# A helical minibinder against a DUF1566 protein

The starting design was a minibinder of 63 residues that laid two helices and their neighbouring loops against the DUF1566 domain-containing protein of Celeribacter baekdonensis.

Target sequence: MTDQTSGLVWQRCAVGMEWAANESRCIGEPEGLDLNAAHDAAANAAGGWRVPTGAELETLLFDTCEGPKIDSTAFPNISSSDFGDGANFWTSTEAMPGMFYYFEFMHGYVDMHSPGFTLSALLVRDQ

Starting binder sequence: QEEEENGLSSKIMKKYIKYIKKEKKQGNKEALEHAKWFLRRSKKRAKNKKLSEFYKALKEVLQ

A model of the two together, with the target as the first chain:
């Protein structure tokens, strides 16, 4: 999916899921990945995919009266409660040595964890 | 258990504050902008006094 404002191209589904065009949603289950595995998944996906920065993920949110939300038409499964703890996604942005920021899409929170922890990943590439 | 909500133990909170103070002294604008972004997206999540005091301390460093 191309975001015209940023000029970035996004996968619509978390790593481990697949886009079902006939259902306009992601099917399957998100894969739990530590950060190295998320980078490996991006490298193995042909086309120059990478783990996004925190700033890049921030561009996917829009403000509502109920708080920031991701566009559920473009990303129908990213903020789903099916993720349990609120759809936690790696960023490539280092918070400090040994810790990277991650994005929680259900509420628009940012937090950090050691890169050996398992989270979901959403991939991005340049045009 | 200990970090199911986030990765912020008391030890990590102290290390992060120390790290951001160091980066501010060194003029690392990028690290400071990321920390401001983190604070902006996190402060309403404060569920207890320890987290609330952490976010307050971070805000003071970033001012």
């Amino acid at each position: 999916m191309t975001d015209q404002t940023s000029g970035l191209v996004w996968q619509r589904c978390a790593v481990g899921m697949e886009w079902a065009a006939n259902e306009s949603r992601c099917i399957g289950e998100p894969e739990g990945l530590d950060l190295n595995a998320a980078h490996d998944a991006a490298a193995n996906a042909a086309g120059g995919w990478r783990v996004p920065t925190g700033a890049e993920l921030e561009t996917l949110l829009f403000d509502t009266c109920e708080g920031p939300k991701i566009d559920s038409t473009a990303f129908p499964n990213i903020s789903s409660s099916d993720f349990g703890d609120g759809a936690n996604f790696w960023t490539s942005t280092e918070a400090m040595p040994g810790m990277f920021y991650y994005f929680e899409f259900m509420h628009g929170y940012v937090d950090m964890h050691s890169p050996g922890f398992t989270l979901s990943a959403l991939l991005v590439r340049d045009q | 258990q200990e970090e199911e909500e986030n990765g912020l133990s008391s030890k990590i909170m102290k290390k992060y504050i120390k790290y951001i103070k160091k980066e501010k002294k060194q003029g690392n604008k990028e690290a400071l902008e990321h920390a401001k972004w983190f604070l902006r997206r996190s402060k309403k999540r404060a569920k207890n006094k320890k987290l609330s005091e952490f976010y307050k301390a971070l805000k003071e460093v970033l001012q």

The binder's first helix lay along a target loop, with Ile12, Lys15, Tyr16 and Tyr19 gathered around target Met96. Its second helix presented His34, Trp37, Phe38 and Arg41 to the target strands bearing Tyr101 and Val110, and reached Glu58 on a target helix. From the binder's loops, Asn6 and Arg45 met target Asp111, and Leu8 rested against target Met112.

Nothing was measured: all structures and outcomes described here are computational predictions. Each variant was made from the working design, meaning the best design up to that point, and was compared with it.

## The helices around target Tyr101

The first variant put histidine in place of Tyr16 in the binder's first helix, and the predicted verdict was destabilizing for binding. Tyrosine had touched target Ala95, Met96 and Met112 while hydrogen bonding to target Tyr101. Histidine kept the bond and both methionine contacts but no longer reached Ala95, and binder His34 lost its contact with Tyr101. The smaller, more polar ring probably covered this nonpolar patch less well, and Tyr16 was retained.

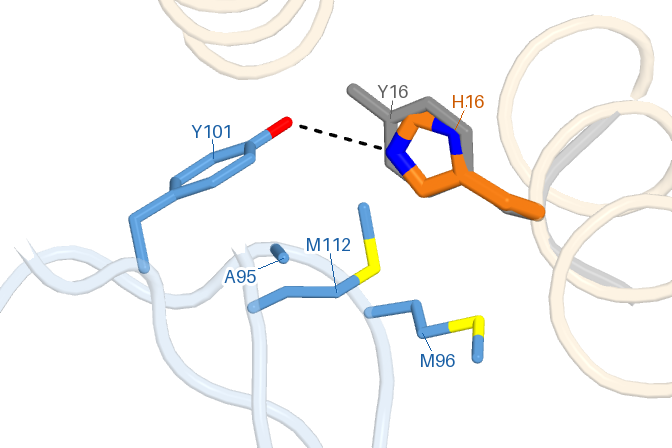
Histidine in place of binder Tyr16, with the old side chain gray, the new one orange, and target Ala95, Met96, Tyr101 and Met112 blue. Only one of the repeated predictions is pictured each time, with dashes for its possible hydrogen bonds; a bond that most other predictions lack is treated as absent in the text.

Aspartate in place of His34, in the second helix, was expected to leave the strength of the complex about unchanged. Both side chains lay against target Thr93 and Tyr101, so a ring seemed unnecessary here. Binder Arg41 gained a salt bridge to target Asp63 without evident net benefit, and the replacement was not adopted.

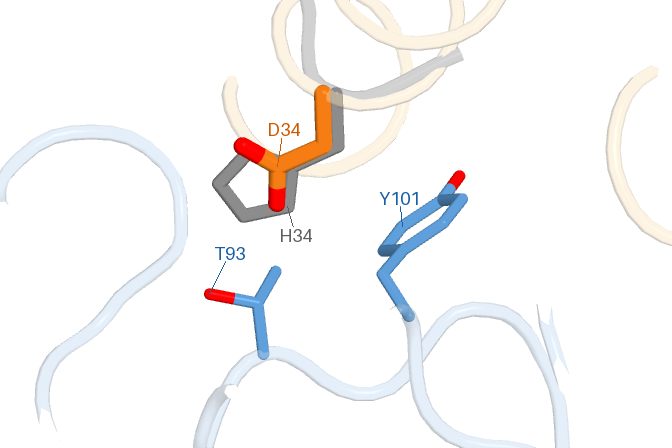
Aspartate in place of binder His34, beside target Thr93 and Tyr101.

## The amino-terminal loop

Against the working design, a variant with asparagine in place of Glu2 and methionine in place of Glu5 was predicted to win on binding. Position 2 had no steady contact in either form. At position 5, a glutamate that had only grazed target Asp111 gave way to a methionine lying against target Phe117. The new nonpolar contact may have helped, as may the removal of two negative charges from a binder facing an acidic target, but neither replacement was tested alone. Both entered the working design.

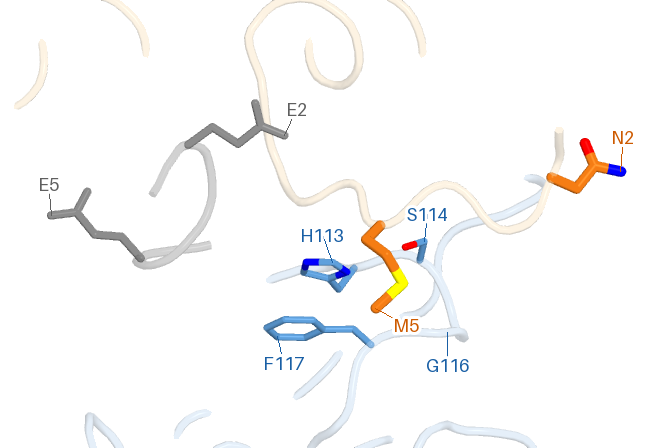
Methionine in place of binder Glu5 and asparagine in place of Glu2, with the old binder laid onto the new pose and target His113, Ser114, Gly116 and Phe117 drawn.

## The second helix and target Glu58

When glutamate was introduced in place of binder Arg41, predicted binding was greatly weakened. Arginine had formed a salt bridge with target Glu58 and touched target Pro68, Tyr109 and Val110. Glutamate kept only the packing against Val110 and brought a negative charge close to Glu58. Attraction had presumably become repulsion, for which a new bridge from binder Arg40 to Glu58 did not compensate. Arg41 stayed.

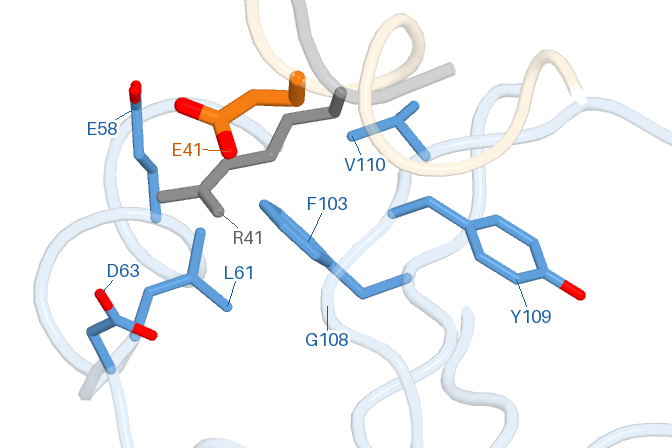
Glutamate in place of binder Arg41, among target residues including Glu58, Asp63, Tyr109 and Val110.

## The first helix and the target methionines

With phenylalanine in place of Tyr16, the binder ranked alongside the working design in predicted binding. The ring still met target Ala95, Met96 and Met112, although without a hydroxyl it could not bond to target Tyr101. Histidine had kept that bond and fared worse, which suggested that the large hydrophobic ring mattered more than the hydrogen bond. The working design kept its tyrosine.

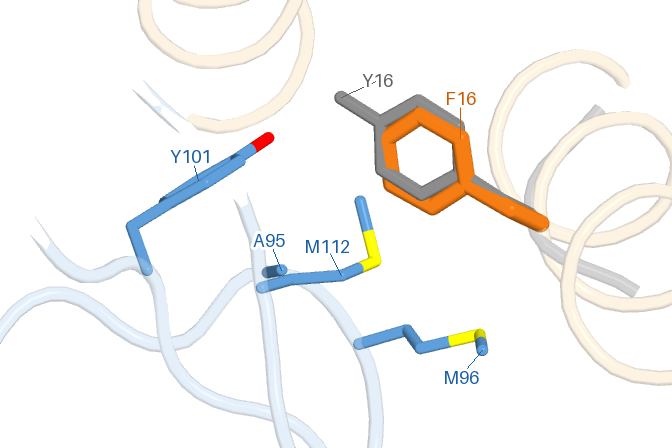
Phenylalanine in place of binder Tyr16, with target Ala95, Met96, Tyr101 and Met112.

All told, the variant with threonine in place of Tyr16 was computed to bind far more weakly. The short side chain only brushed target Met96 and Met112, and binder His34 again lost contact with target Tyr101. Threonine probably left much of the ring's space empty, and its branched shape also suits helices poorly. It was discarded.

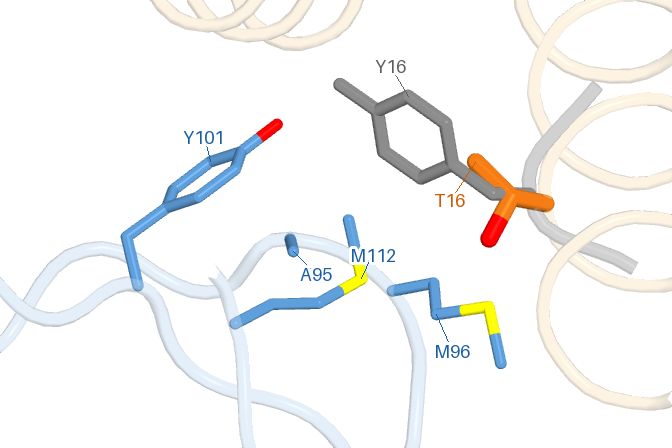
Threonine in place of binder Tyr16, with target Ala95, Met96, Tyr101 and Met112.

## Along the target strand from Tyr109 to Met112

The next variant combined valine in place of binder Leu8 with leucine in place of Ala35, and the modelled effect on binding was strongly destabilizing. Leu8 had reached from its loop to target Met112, whereas the shorter valine merely skimmed target Asp111. Position 35, in the second helix, remained in marginal contact with target Tyr101. Binder Ile12 also lost target Met96, and binder Arg41 lost its backbone hydrogen bond to target Val110. Looser packing was a plausible cause, though either replacement could have been responsible, and neither was kept.

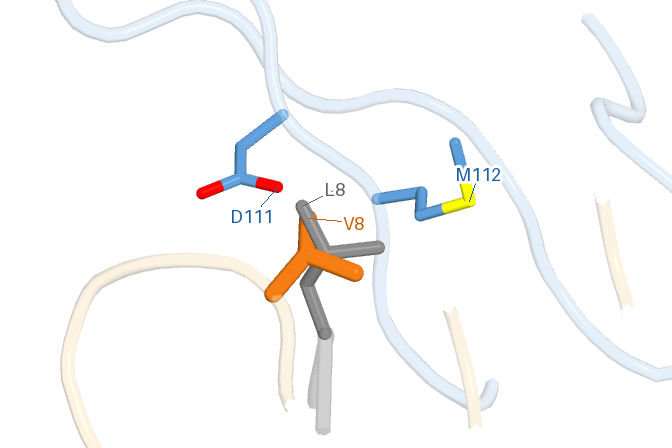
Valine in place of binder Leu8, near target Asp111 and Met112.

Isoleucine in place of Arg45, in the loop after the second helix, was expected to leave the complex about as stable as before. Arginine had leaned on target Tyr109 and formed a salt bridge with target Asp111, while isoleucine made no lasting contact. A salt bridge exposed to water often contributes little, which may explain why this arginine was more dispensable than Arg41. The working design was unchanged.

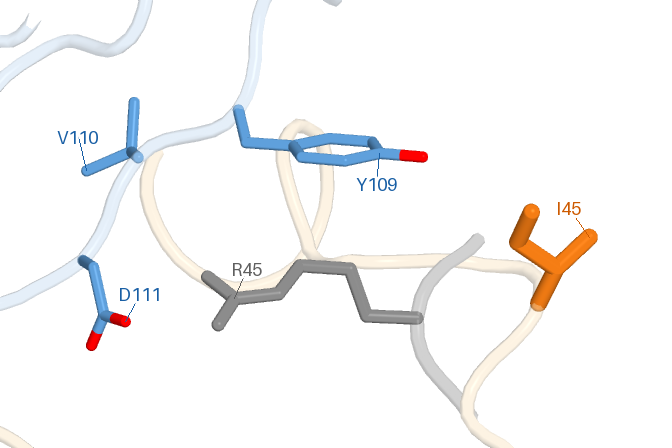
Isoleucine in place of binder Arg45, with target Tyr109, Val110 and Asp111.

Against the working design, asparagine in place of Phe38 lost on predicted binding. From the second helix, the phenyl ring had spanned target Tyr101, Val110, Asp111 and Met112. Asparagine reached only Tyr101 and Val110, and the backbone bond between binder Arg41 and target Val110 disappeared. A small polar amide appeared to be a poor cover for this largely nonpolar surface, and Phe38 remained.

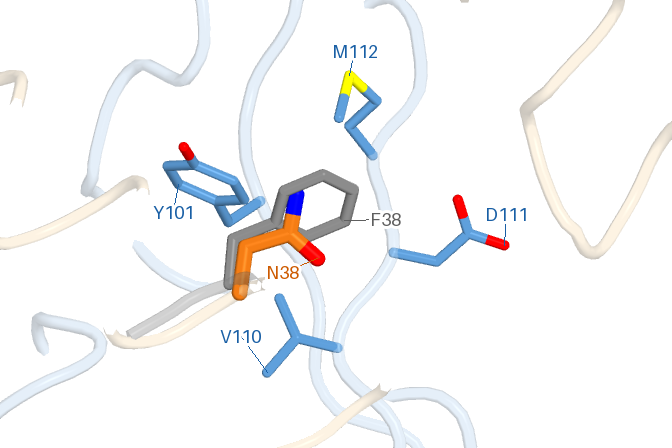
Asparagine in place of binder Phe38, with target Tyr101, Val110, Asp111 and Met112.

## The first helix and the loop before it

When lysine in place of Leu8 and glycine in place of Tyr16 were introduced together, modelled binding fell sharply. Lysine preserved the contact with target Met112 and added a salt bridge to target Asp111. Glycine scarcely reached target Met96, and binder Ile12 and Lys15 both lost their hold on that residue. The earlier threonine result made the missing ring the likelier cause, although the effect of lysine could not be separated. The pair was dropped.

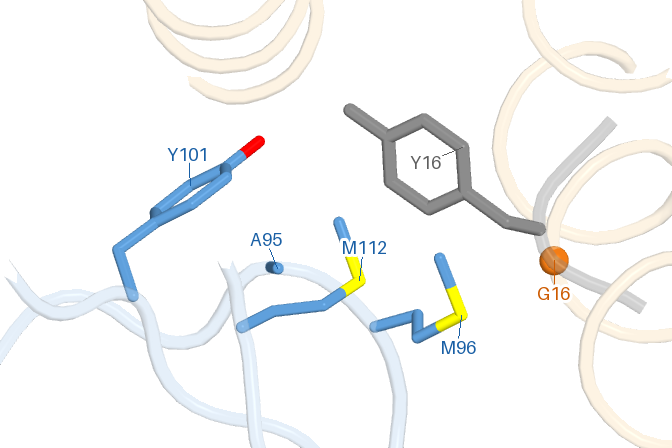
Glycine in place of binder Tyr16 in the variant also carrying Lys8, with target Ala95, Met96, Tyr101 and Met112.

With lysine in place of Ile12 and glutamate in place of Tyr19, the binder was predicted to rank below the working design. Lysine touched target Met96 and additionally Met99, and glutamate kept tyrosine's contacts with target Met96 and Pro97, so the contacts alone did not explain the loss. One possibility was the cost of stripping water from charged groups beside a nonpolar loop. Neither replacement was carried forward.

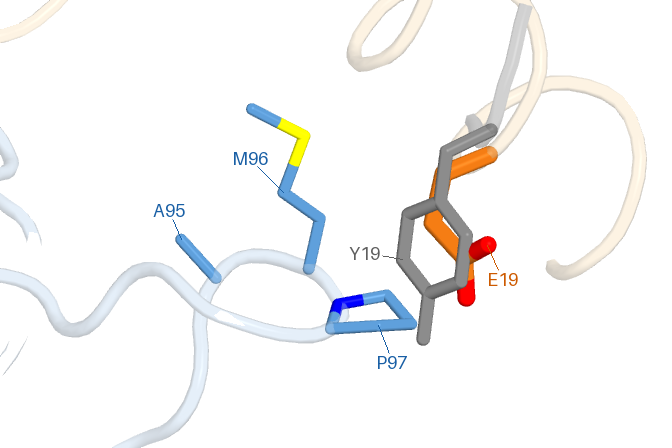
Glutamate in place of binder Tyr19, beside target Ala95, Met96 and Pro97.

Overall, the variant with glycine in place of both Asn6 and Tyr16 was expected to bind much more weakly. Position 6 exchanged a backbone hydrogen bond to target His113 for glancing contacts, while binder Gly7 gained a backbone bond to target Met112. Position 16 again lost nearly all its contact, and binder Lys15 parted from target Met96. The rearranged loop apparently could not make up for the absent ring, and the variant was set aside.

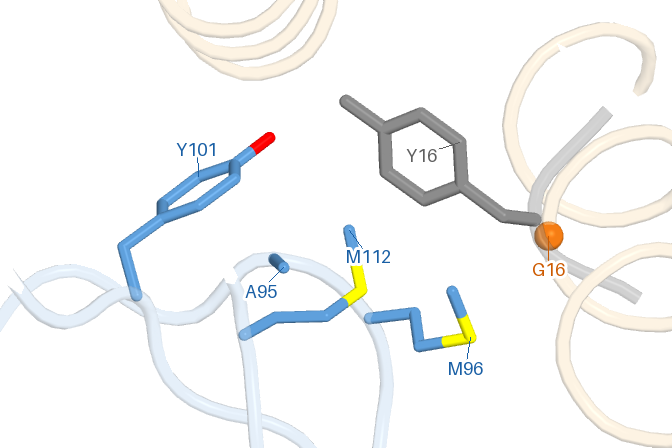
Glycine in place of binder Tyr16 in the variant also carrying Gly6, with target Ala95, Met96, Tyr101 and Met112.

## Near target Thr93 and His113

Glycine in place of binder Asn6 was next paired with aspartate in place of His34, and the computed verdict was neutral for binding. As before, position 6 lost its bond to target His113 and binder Gly7 gained one to target Met112. Aspartate maintained the contacts with target Thr93 and Tyr101. The pair was not adopted, but its tolerance pointed to the removal of Tyr16 as the main fault of the preceding variant.

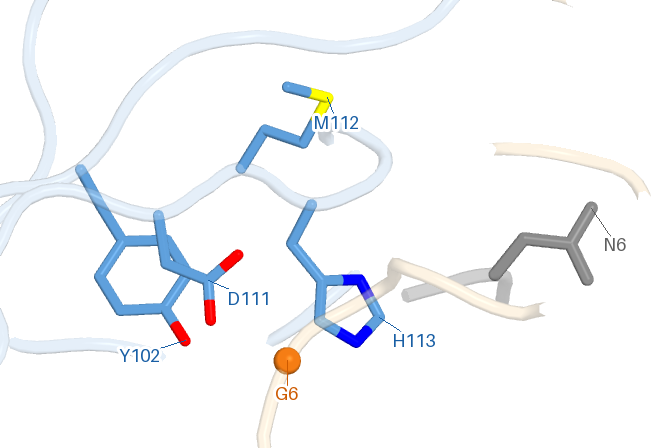
Glycine in place of binder Asn6, with the old binder laid onto the new pose and target Tyr102, Asp111, Met112 and His113 drawn.

Glutamine in place of Gly7, together with valine in place of His34, was expected to weaken the complex. Gly7 had made a backbone hydrogen bond to target His113, whereas glutamine found no steady partner. Valine still met target Thr93 and Tyr101, but binder Ile12 lost target Met96. Glycine may have allowed a loop shape that glutamine disfavored, or valine may have suited the helix poorly. The two effects were not separated, and both original residues stayed.

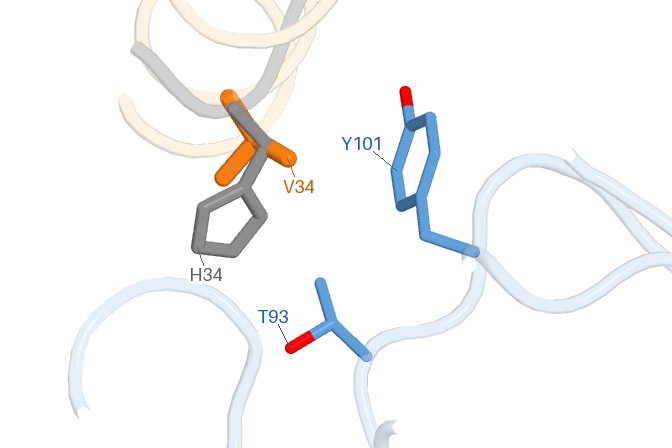
Valine in place of binder His34, beside target Thr93 and Tyr101.

## Across the two helices

Against the working design, valine in place of Tyr19 with tryptophan in place of Ala35 was predicted to lose heavily. Valine gave up the contacts with target Met96 and Pro97. Tryptophan reached target Met112, but the binder shifted on the target: its Leu8 left Met112, its Lys15 left target Met96, and its Tyr16 traded target Ala95 for Pro97. Added bulk on one helix and lost bulk on the other may together have disturbed the fit. The variant was rejected.

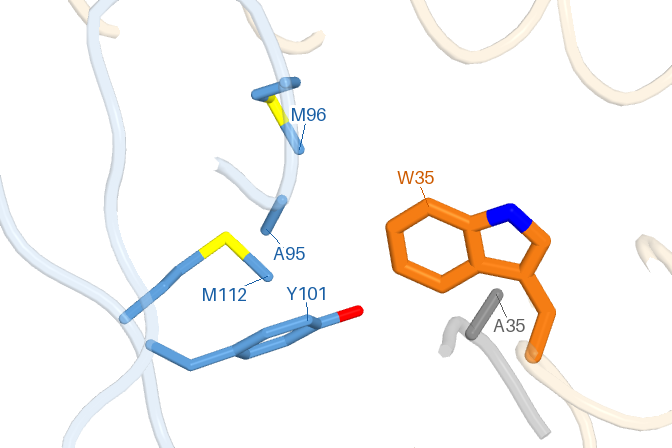
Tryptophan in place of binder Ala35, with target Ala95, Met96, Tyr101 and Met112.

When arginine was introduced in place of Lys14 in the first helix, predicted binding improved. Neither side chain had a steady contact with the target. The differences lay in the binder's amino-terminal loop, where Asn6 now touched and hydrogen bonded to target Asp111, and Gly7 formed a backbone bond with target Met112. The benefit of this charge-preserving replacement thus seemed indirect, by a route the contacts did not reveal. Arg14 joined the working design.

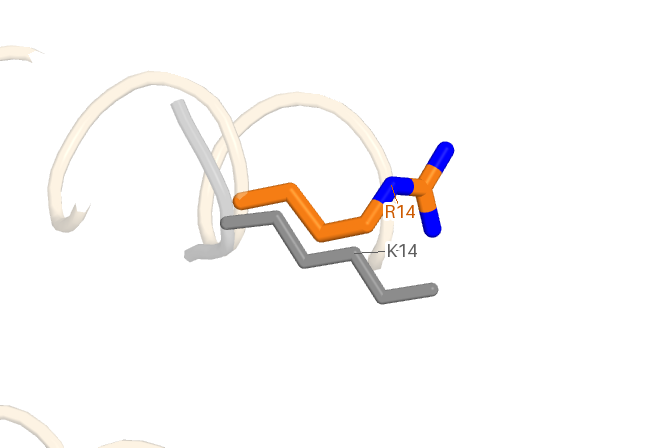
Arginine in place of binder Lys14, with no target residue close enough to be drawn.

With lysine in place of Trp37, the binder ranked far below this new working design in modelled binding. Tryptophan had covered target Gly54, Tyr101, Phe103 and Val110 and donated a hydrogen bond to target Glu58. Lysine engaged only Glu58, forming a salt bridge, and the bonds just gained by binder Asn6 and Gly7 were lost. A complementary charge appeared to be no substitute for the broad indole surface, and Trp37 was kept.

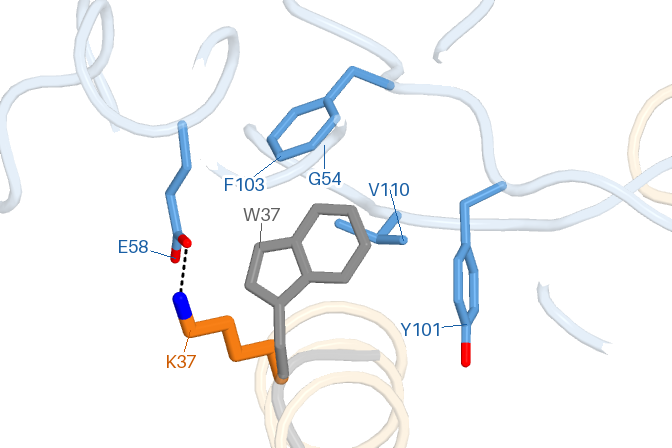
Lysine in place of binder Trp37, with target Gly54, Glu58, Tyr101, Phe103 and Val110.

All told, the variant with only glycine in place of Tyr16 was predicted to bind far more weakly. The contacts with target Ala95, Tyr101 and Met112 vanished, leaving a faint touch on target Met96, from which binder Lys15 also withdrew. Glycine probably both opened a gap and loosened the helix. This replacement was therefore sufficient by itself for a large loss, and it was not retained.

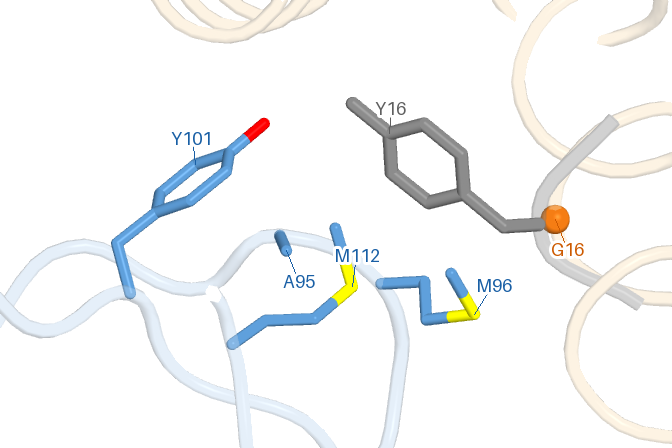
Glycine alone in place of binder Tyr16, with target Ala95, Met96, Tyr101 and Met112.

## The interface as a whole

The best design carried asparagine in place of Glu2, methionine in place of Glu5 and arginine in place of Lys14. It was predicted to bind better than the starting design, and its interface was modelled with confidence.

Final binder sequence: QNEEMNGLSSKIMRKYIKYIKKEKKQGNKEALEHAKWFLRRSKKRAKNKKLSEFYKALKEVLQ

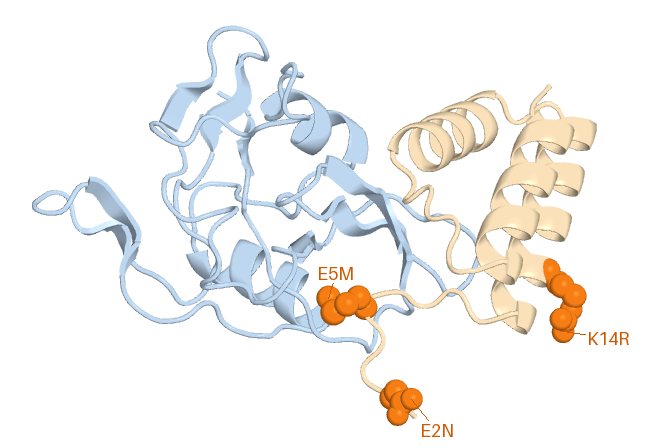
The final complex, with the target pale blue, the binder pale orange and the side chains that differ from the start shown as orange spheres.

The gains came from outside the centre of the interface. None of the three new residues held a steady target contact in the final model, including Met5, which had earlier met target Phe117. At other binder positions, aspartate at 34 and isoleucine at 45 were tolerated without benefit.

The predictions favored an interface carried by three aromatic side chains and an arginine. Binder position 16 called for tyrosine or phenylalanine against target Ala95, Met96 and Met112. Tryptophan at 37 and phenylalanine at 38 suited the target strands around Tyr101 and Val110, and arginine at 41 complemented target Glu58. Less certainly, because the evidence came from paired replacements, the predictions favored keeping binder Gly7, Leu8, Ile12, Tyr19 and a small residue at 35. They argued most clearly against shrinking or removing the ring at 16, exchanging the rings at 37 and 38 for charged or small polar groups, and placing a negative charge at 41 beside target Glu58.